Biochemist: The target is ribosomal RNA large subunit methyltransferase H, from Gammaproteobacteria: MILNHYGIEQKVIKLNLIYIKNSKTKYIKEFENDLITRIKRLIEIKTIPLSHKKKFSSNKELINHEGELFMKELKDIDIFYCFDKEGEKFNSENFSKLIFSQNKTIHLIIGGAFGISADVKTKAKKLISFSDMEFSHEIFRIMLLEQIYRAQCIFTNHPYHQN

The starting binder is an antibody Fv, numbered sequentially along each chain: VH: QVQLVQSGAEVKKPGASVKVSCKASGYTFTDADMHWVRQAPGQRLEWMGWIRLGSGYTRYSQKFQDRVTITRDTSTTTAYMELSSLRSEDTAVYYCALNPYSYYTLAFQIWGQGTMVTVSS VL: DIVMTQSPDSLAVSLGERATINCKSSQSLYDDLQEKNYLAWYQQKPGQPPNLLIYWASTRASGVPDRFSGSGSGTDFTLTISSLQAEDVAVYYCHQSYTVEDTFGGGTKVEIK

Predicted starting complex, target first:
Amino acid sequence: MILNHYGIEQKVIKLNLIYIKNSKTKYIKEFENDLITRIKRLIEIKTIPLSHKKKFSSNKELINHEGELFMKELKDIDIFYCFDKEGEKFNSENFSKLIFSQNKTIHLIIGGAFGISADVKTKAKKLISFSDMEFSHEIFRIMLLEQIYRAQCIFTNHPYHQN
Amino acid sequence: QVQLVQSGAEVKKPGASVKVSCKASGYTFTDADMHWVRQAPGQRLEWMGWIRLGSGYTRYSQKFQDRVTITRDTSTTTAYMELSSLRSEDTAVYYCALNPYSYYTLAFQIWGQGTMVTVSS
Amino acid sequence: DIVMTQSPDSLAVSLGERATINCKSSQSLYDDLQEKNYLAWYQQKPGQPPNLLIYWASTRASGVPDRFSGSGSGTDFTLTISSLQAEDVAVYYCHQSYTVEDTFGGGTKVEIK
Repeated sequence: MILNHYGIEQKVIKLNLIYIKNSKTKYIKEFENDLITRIKRLIEIKTIPLSHKKKFSSNKELINHEGELFMKELKDIDIFYCFDKEGEKFNSENFSKLIFSQNKTIHLIIGGAFGISADVKTKAKKLISFSDMEFSHEIFRIMLLEQIYRAQCIFTNHPYHQN
Repeated sequence: QVQLVQSGAEVKKPGASVKVSCKASGYTFTDADMHWVRQAPGQRLEWMGWIRLGSGYTRYSQKFQDRVTITRDTSTTTAYMELSSLRSEDTAVYYCALNPYSYYTLAFQIWGQGTMVTVSS
Repeated sequence: DIVMTQSPDSLAVSLGERATINCKSSQSLYDDLQEKNYLAWYQQKPGQPPNLLIYWASTRASGVPDRFSGSGSGTDFTLTISSLQAEDVAVYYCHQSYTVEDTFGGGTKVEIK
């Protein structure tokens, strides 16, 4: 799709990564910076932090509040994707097809430490799973960024991805 | 040391094409994305596009996508920028530059010396 | 496309005095996750390619004298030369790499008063 030879139209992929802001170690921050910089070569990626200052007595209250933050951010968005280990299994090639087949801005939602509220998941176009394993939200964000970079490399036939 | 050496100055007629070369040394040629940037006399720098030297994949500026073709030859460690249907406003110095993605920056660290292309009747 | 606007177009500064160059972008260049601005500054002398001075708005490139500093975030950025030297006479450009369509400022010519 993204080709240019003597006037062939070139499409720019736009991607919004919407996430719950968290504190990060120096090593996590450096790794995320490398991945995002590599992604920006082909994809217009915008990172959108959501945060709050409230303390909650239960994980359910926290998840519901985070869900309200997501729903407010997504109120005018028709199509977005959430990550959940019980979602549809994707390998790297199918994820690349998802990213590079889009005609609109791609909205990817990463929940906080305890996952994503049911209200947000019910509205999502698709729930996506990369693994049956549990990961911390900060490690998962790195995994997602790496898979976005890999999807870009698959699309461009870069040797980073070797089956 | 990383070094980019470009082909010499060119004088062209309107409607012709020009192909500028950029020979790289001092790094593994396929590990970088190479950008092309031009500057008309007295004017700002204009980004034209880039090529992933390993795969040959290209991305072009919307302004130039109808007329620019960027290629590379890995056996000679040389990239090329060809601009077709030349007009007088294409008179400029054309630069190749590397964006070394391993540094977390998208700034252009290494530049070729520039190639003057003059388009006149 | 992100429009980059520099001011002033030119300035004359006495040797040893402070020079200040401003750059404004039409959109934010700040990435919240990375906590970085994708803004660079270049120096260009006549007949030479641009020379990278500053990246990420405030980080000096290797070998650049510490009299050069960058500041700002979001849409407003400043390049400062704390004590102008004769060799600093040049045109200075800002550059955004936040989007896939790189754009540059119009340049600021710095001269000795």

Where is the site?

Structural biologist: It spans the target's helical stretch from K29 to L42, the strand from E44 to P49, and neighbors including Y19, F155 and T156. All structures and changes in binding here are computed, and none is confirmed by measurement.

Biochemist: The first trial is light-chain D32E, in CDR-L1. The start has no reliable pose, so the aspartate's contacts are unknown. What is the expected effect?

Structural biologist: It is expected to enhance binding greatly, and becomes the incumbent. The glutamate rests against target P49, and its backbone hydrogen-bonds to target T47. Its extra length may help seat the loop along the strand.

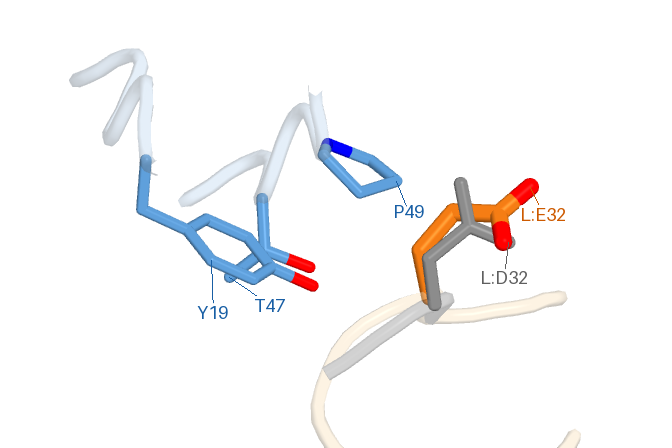
Light-chain D32E near target Y19, T47 and P49, with the old side chain gray, the new one orange and target residues blue. Throughout, dashed lines are the polar contacts of just the one model drawn; a bond that most other predictions lack is treated as absent in the text.

Biochemist: Next come heavy-chain P100L and Y104N, in CDR-H3, where neither original residue touches the target consistently. What's the likely effect?

Structural biologist: Likely a gain in binding, and both carry forward. The leucine only grazes target R41, the asparagine meets target D34, and heavy-chain R59 reaches target Q10. Losing proline may relax the loop, but neither mutation can be credited alone.

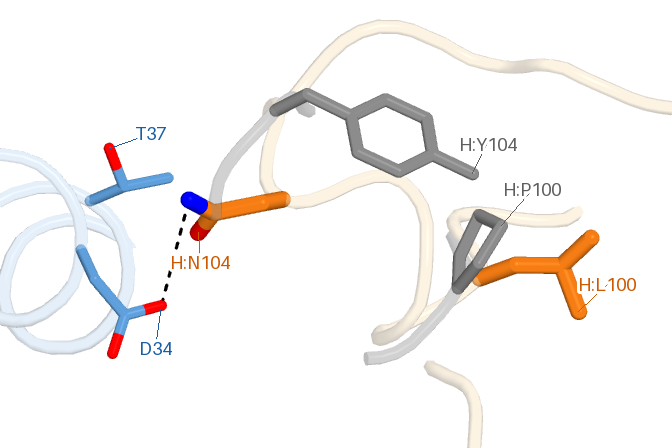
Heavy-chain Y104N and P100L with target D34 and T37.

Biochemist: Take light-chain L33E with Y98W. The leucine nestles among target Y19, E32, I36, T47 and R141, with backbone hydrogen bonds to K24 and T47. The tyrosine lies against target K40. Tighter or looser than the incumbent?

Structural biologist: Far looser, by prediction, so both are dropped. The glutamate bonds to target Y19 and K24, but loses most of the leucine's packing and sits near the like charge of target E32. The tryptophan moves to target K46. Charge in a snug pocket is a plausible cause, though either mutation could contribute.

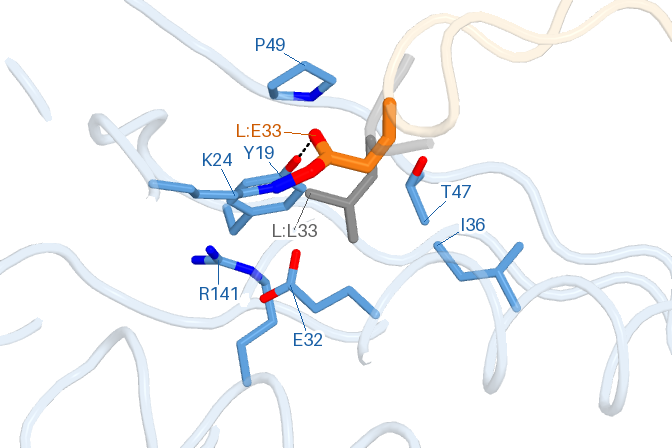
Light-chain L33E amid target Y19, K24, E32, I36 and T47.

Biochemist: Heavy-chain G54, in CDR-H2, has no lasting target contact. If G54S were the only difference, would binding remain the same?

Structural biologist: Yes, it is predicted to stay about the same, and the incumbent stands. The serine merely brushes target H158 and P159, probably too lightly to matter.

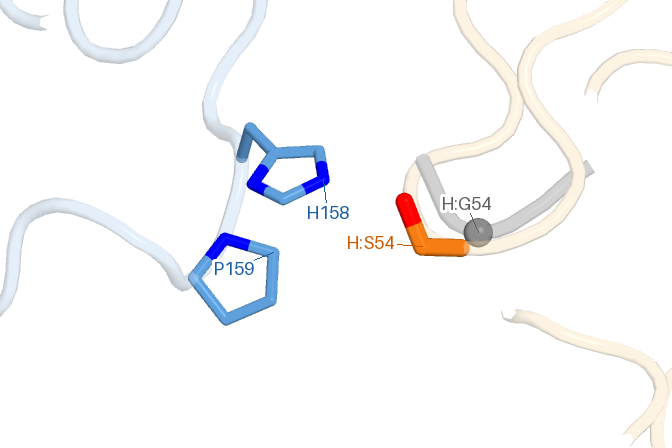
Heavy-chain G54S beside target H158 and P159.

Biochemist: Heavy-chain Y57 leans on target L42, F155 and T156. What does Y57W do to affinity?

Structural biologist: Nothing meaningful; modelled affinity holds steady, and tyrosine stays. Tryptophan covers the same residues, so the larger ring apparently adds little.

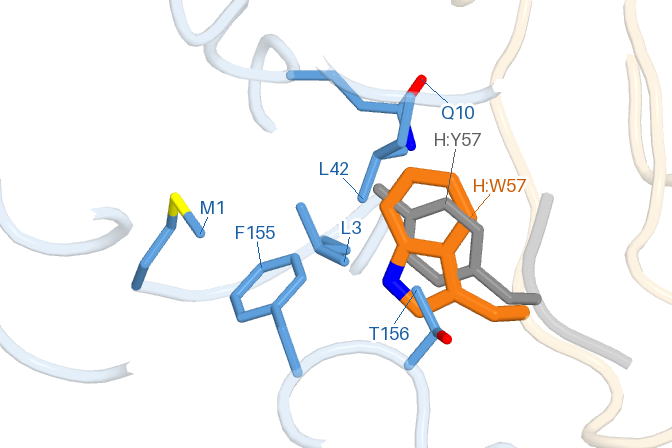
Heavy-chain Y57W with target L42, F155 and T156.

Biochemist: Heavy-chain N99, in CDR-H3, hydrogen-bonds to target R41. What should I expect from N99Y?

Structural biologist: It is expected to diminish binding, and is discarded. The tyrosine finds no stable partner on the target. Contacts appear elsewhere, but seemingly cannot replace a short polar side chain holding the arginine.

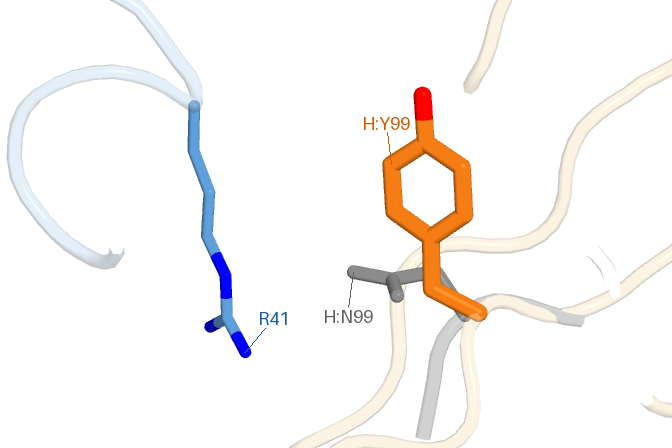
Heavy-chain N99Y near target R41.

Biochemist: Now heavy-chain R52S with light-chain Q34Y. The arginine touches target H158 and lies near the like-charged R41. The glutamine fits against target N33 and I36, hydrogen-bonding to the N33 backbone and to T37. What's the likely result?

Structural biologist: Likely a large loss in binding, so neither is kept. The serine hardly reaches the target, and the tyrosine keeps target N33 but loses I36 and T37. Any relief of repulsion seems outweighed, though the blame cannot be divided.

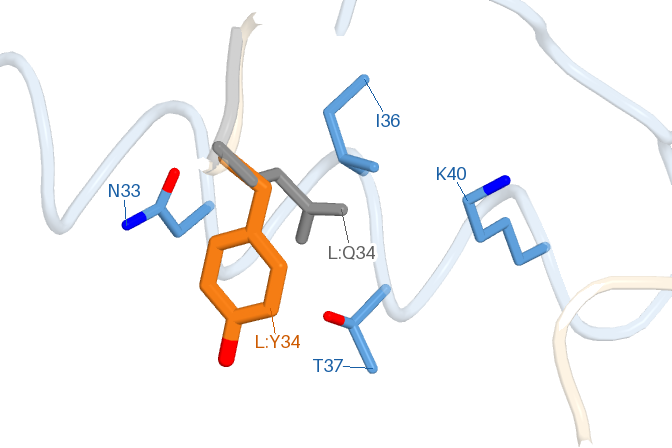
Light-chain Q34Y with target N33, I36, T37 and K40.

Biochemist: Back at the pocket around light-chain L33, is L33I a tighter or a looser binder?

Structural biologist: Much looser in the prediction, and leucine stays. Isoleucine retains target Y19, E32 and T47, but loses I36, R141 and the backbone bond to K24. It is similarly hydrophobic, which suggests that shape matters: branching nearer the backbone may spoil the fit.

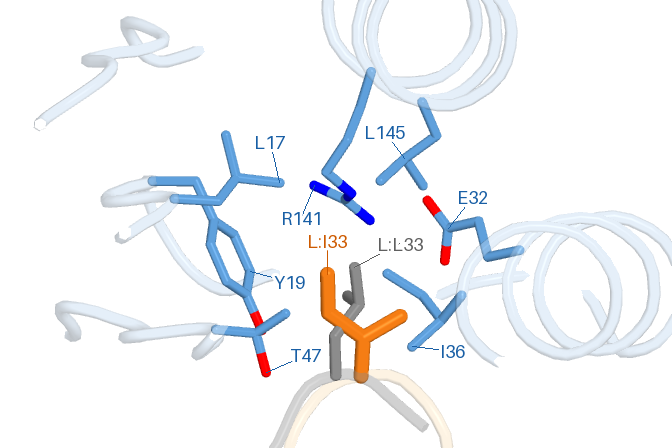
Light-chain L33I among target Y19, E32, I36, T47 and R141.

Biochemist: Light-chain E32 touches target P49 and bonds through its backbone to T47. With E32Q alone, would binding stay the same?

Structural biologist: Yes, computed binding is about level, so glutamate remains. Glutamine preserves those contacts. The earlier advantage over aspartate therefore probably reflects length rather than charge.

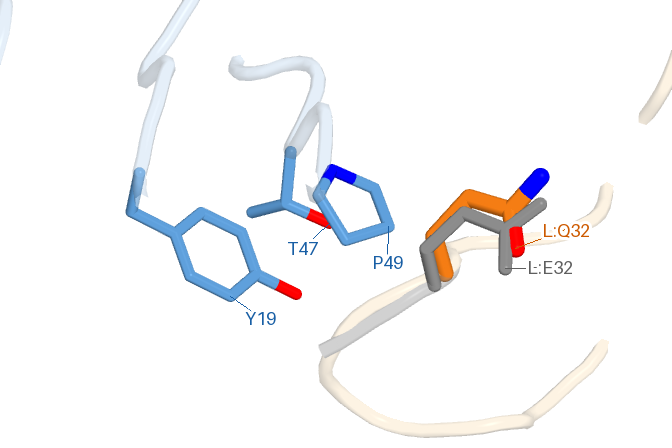
Light-chain E32Q near target Y19, T47 and P49.

Biochemist: What does light-chain L33Y do to affinity, putting a ring where leucine sits between target Y19, I36 and R141?

Structural biologist: It lowers predicted affinity sharply, and is rejected. Tyrosine keeps much of the packing and hydrogen-bonds to target E32, but loses R141 and the backbone bonds to K24 and T47. Its bulk may push the loop out of position.

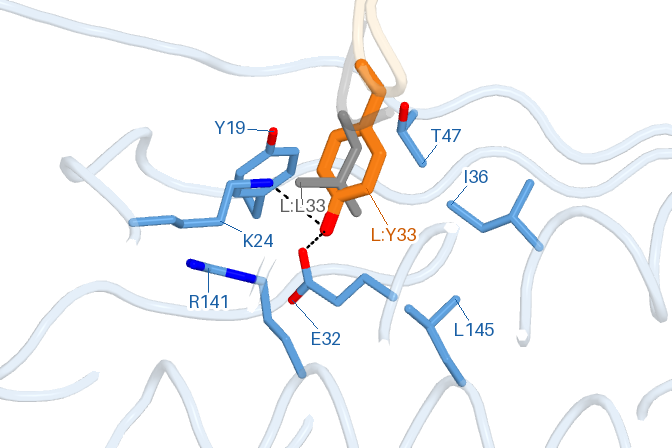
Light-chain L33Y with target Y19, K24, E32, I36, T47 and R141.

Biochemist: Consider heavy-chain T105L with light-chain V100I. The threonine skims target T37 and R41. The valine, in CDR-L3, contacts target V12, L42 and E44, with a backbone hydrogen bond to E44. What is expected?

Structural biologist: They are expected to have no real effect, and the incumbent holds. The leucine still only skims target T37, while isoleucine loses V12 but keeps the rest. Both may be tolerated, or their effects may cancel.

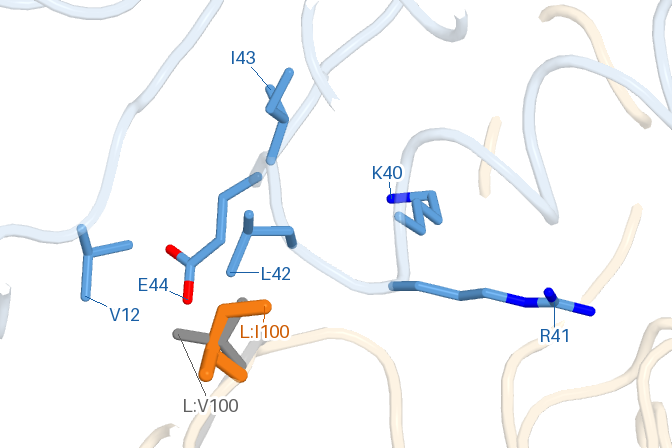
Light-chain V100I beside target V12, L42 and E44.

Biochemist: What's the likely effect of light-chain L33Q, an uncharged amide replacing the leucine that spans target Y19, I36 and T47?

Structural biologist: Likely a large loss in binding, so it is set aside. Glutamine hydrogen-bonds to target Y19 and E32, but of the packing only T47 survives, and the backbone bonds go. Polar contacts appear to be poor compensation for leucine's close fit.

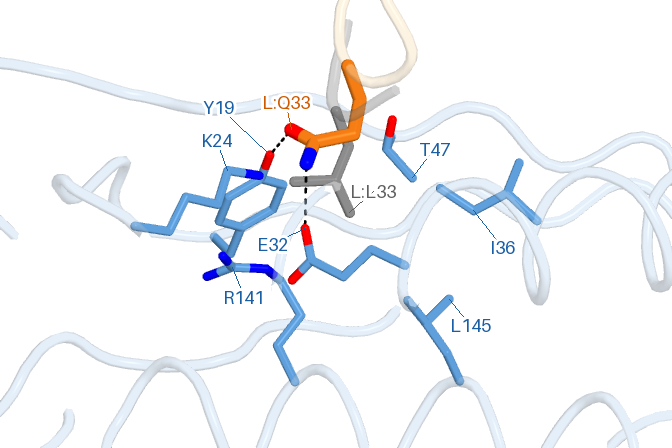
Light-chain L33Q amid target Y19, E32, I36 and T47.

Biochemist: Light-chain E35 forms a salt bridge with target K29, and light-chain Y98 rests on target K40. With E35K and Y98R together, tighter or looser?

Structural biologist: Predicted to be far looser, and neither carries forward. No trustworthy pose emerges, so the new contacts are unknown. Both mutations put positive charge where a target lysine was the partner, making repulsion plausible, but neither is isolated.

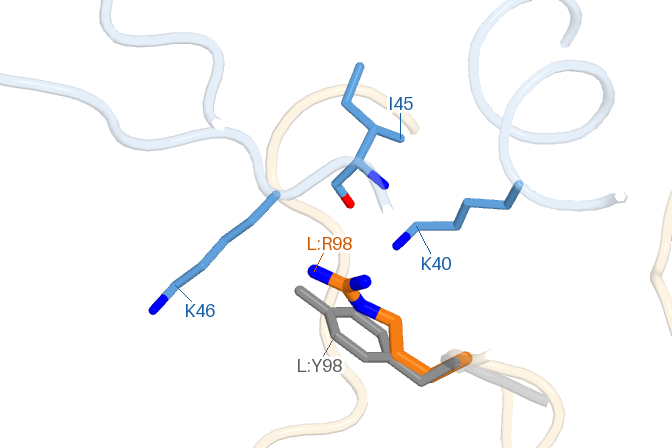
Light-chain Y98R, laid onto the earlier design's pose, with target K40, I45 and K46.

Biochemist: If heavy-chain Y57H were the only change, shrinking the ring that covers target L42, F155 and T156, would binding remain the same?

Structural biologist: Yes, roughly, according to the prediction, and tyrosine is retained. Histidine keeps only target T156. With tryptophan also neutral, this patch seems to contribute little.

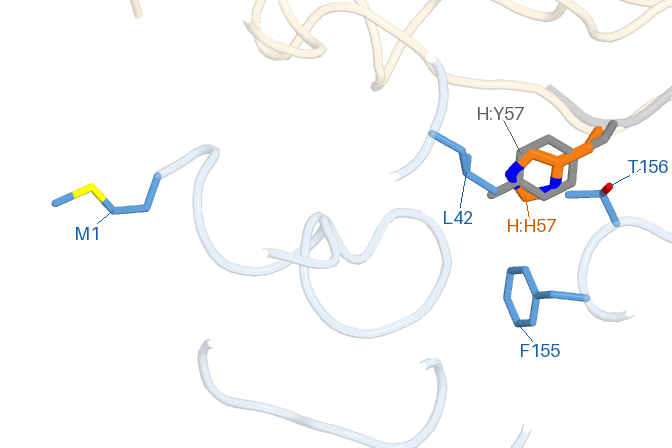
Heavy-chain Y57H with target L42, F155 and T156.

Biochemist: Light-chain D31 touches target K40 and T47, and hydrogen-bonds to T47. What does D31E do to affinity?

Structural biologist: It raises modelled affinity, giving a new incumbent. Glutamate trades target K40 for I36 and hydrogen-bonds to both the side chain and backbone of T47. Light-chain Y98 gains a backbone bond to target K40, while light-chain E32 loses its bond to T47. The longer reach probably grips the strand better.

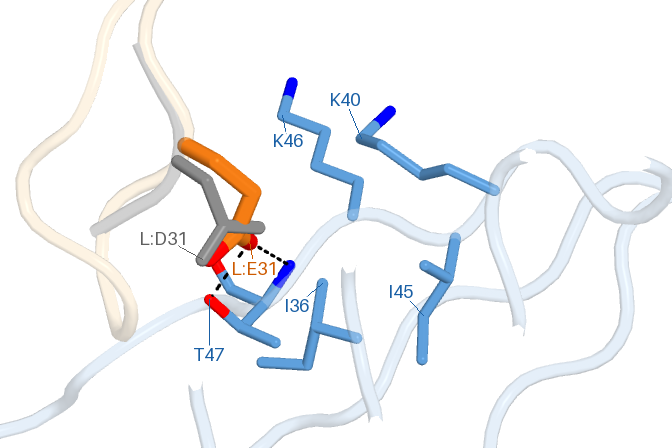
Light-chain D31E with target I36, K40 and T47.

Biochemist: Light-chain T99 sits against target E44. What is the expected effect of T99I?

Structural biologist: It is expected to diminish binding, so threonine stays. Isoleucine still touches target E44, and the local contacts don't explain the loss. Farther away, target R41 exchanges its bonds with heavy-chain D33 and N99 for other partners, which may be the cost.

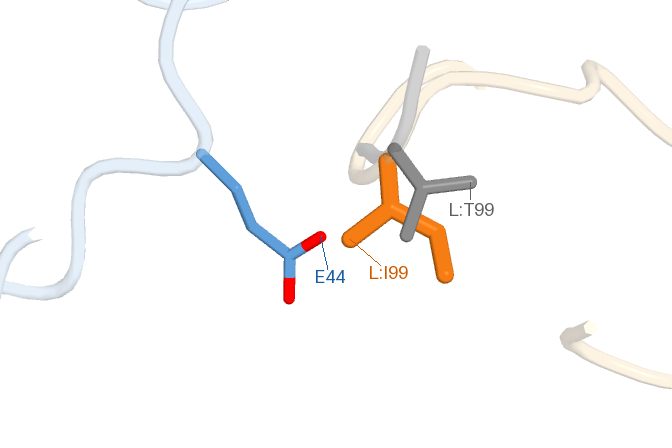
Light-chain T99I beside target E44.

Biochemist: Which design is best overall?

Structural biologist: The one with light-chain D31E and D32E plus heavy-chain P100L and Y104N. It is predicted to bind far better than the start, with a confidently modelled interface: VH: QVQLVQSGAEVKKPGASVKVSCKASGYTFTDADMHWVRQAPGQRLEWMGWIRLGSGYTRYSQKFQDRVTITRDTSTTTAYMELSSLRSEDTAVYYCALNLYSYNTLAFQIWGQGTMVTVSS VL: DIVMTQSPDSLAVSLGERATINCKSSQSLYEELQEKNYLAWYQQKPGQPPNLLIYWASTRASGVPDRFSGSGSGTDFTLTISSLQAEDVAVYYCHQSYTVEDTFGGGTKVEIK

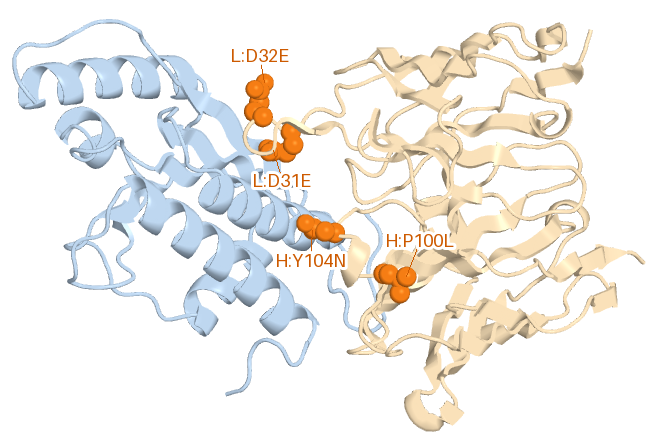
The whole final complex, with the target pale blue, the binder pale orange and side chains that differ from the start as orange spheres.

Biochemist: So what does this target want from a binder?

Structural biologist: The predictions favor a closely fitted CDR-L1. They prefer leucine at light-chain 33, in the pocket around target Y19, I36 and T47; isoleucine, tyrosine and glutamine each do far worse. Beside it, they favor glutamate at light-chain 31 to bond with target T47, and glutamate or glutamine at 32 against target P49. Light-chain Q34 on target N33 and T37, E35 on target K29 and Y98 on target K40 look worth keeping, although they change only in pairs.

They also favor polar partners for target R41, with heavy-chain D33 supplying a salt bridge and N99 a hydrogen bond. Heavy-chain L100 and N104 help as a pair. In CDR-L3, threonine is preferred to isoleucine at light-chain 99, and V100 holds target E44 through its backbone. Heavy-chain 54 and 57 tolerate the changes tried.

The predictions argue against reshaping that leucine, putting a bulky ring at heavy-chain 99 and, more tentatively, facing the target's lysines with positive charge.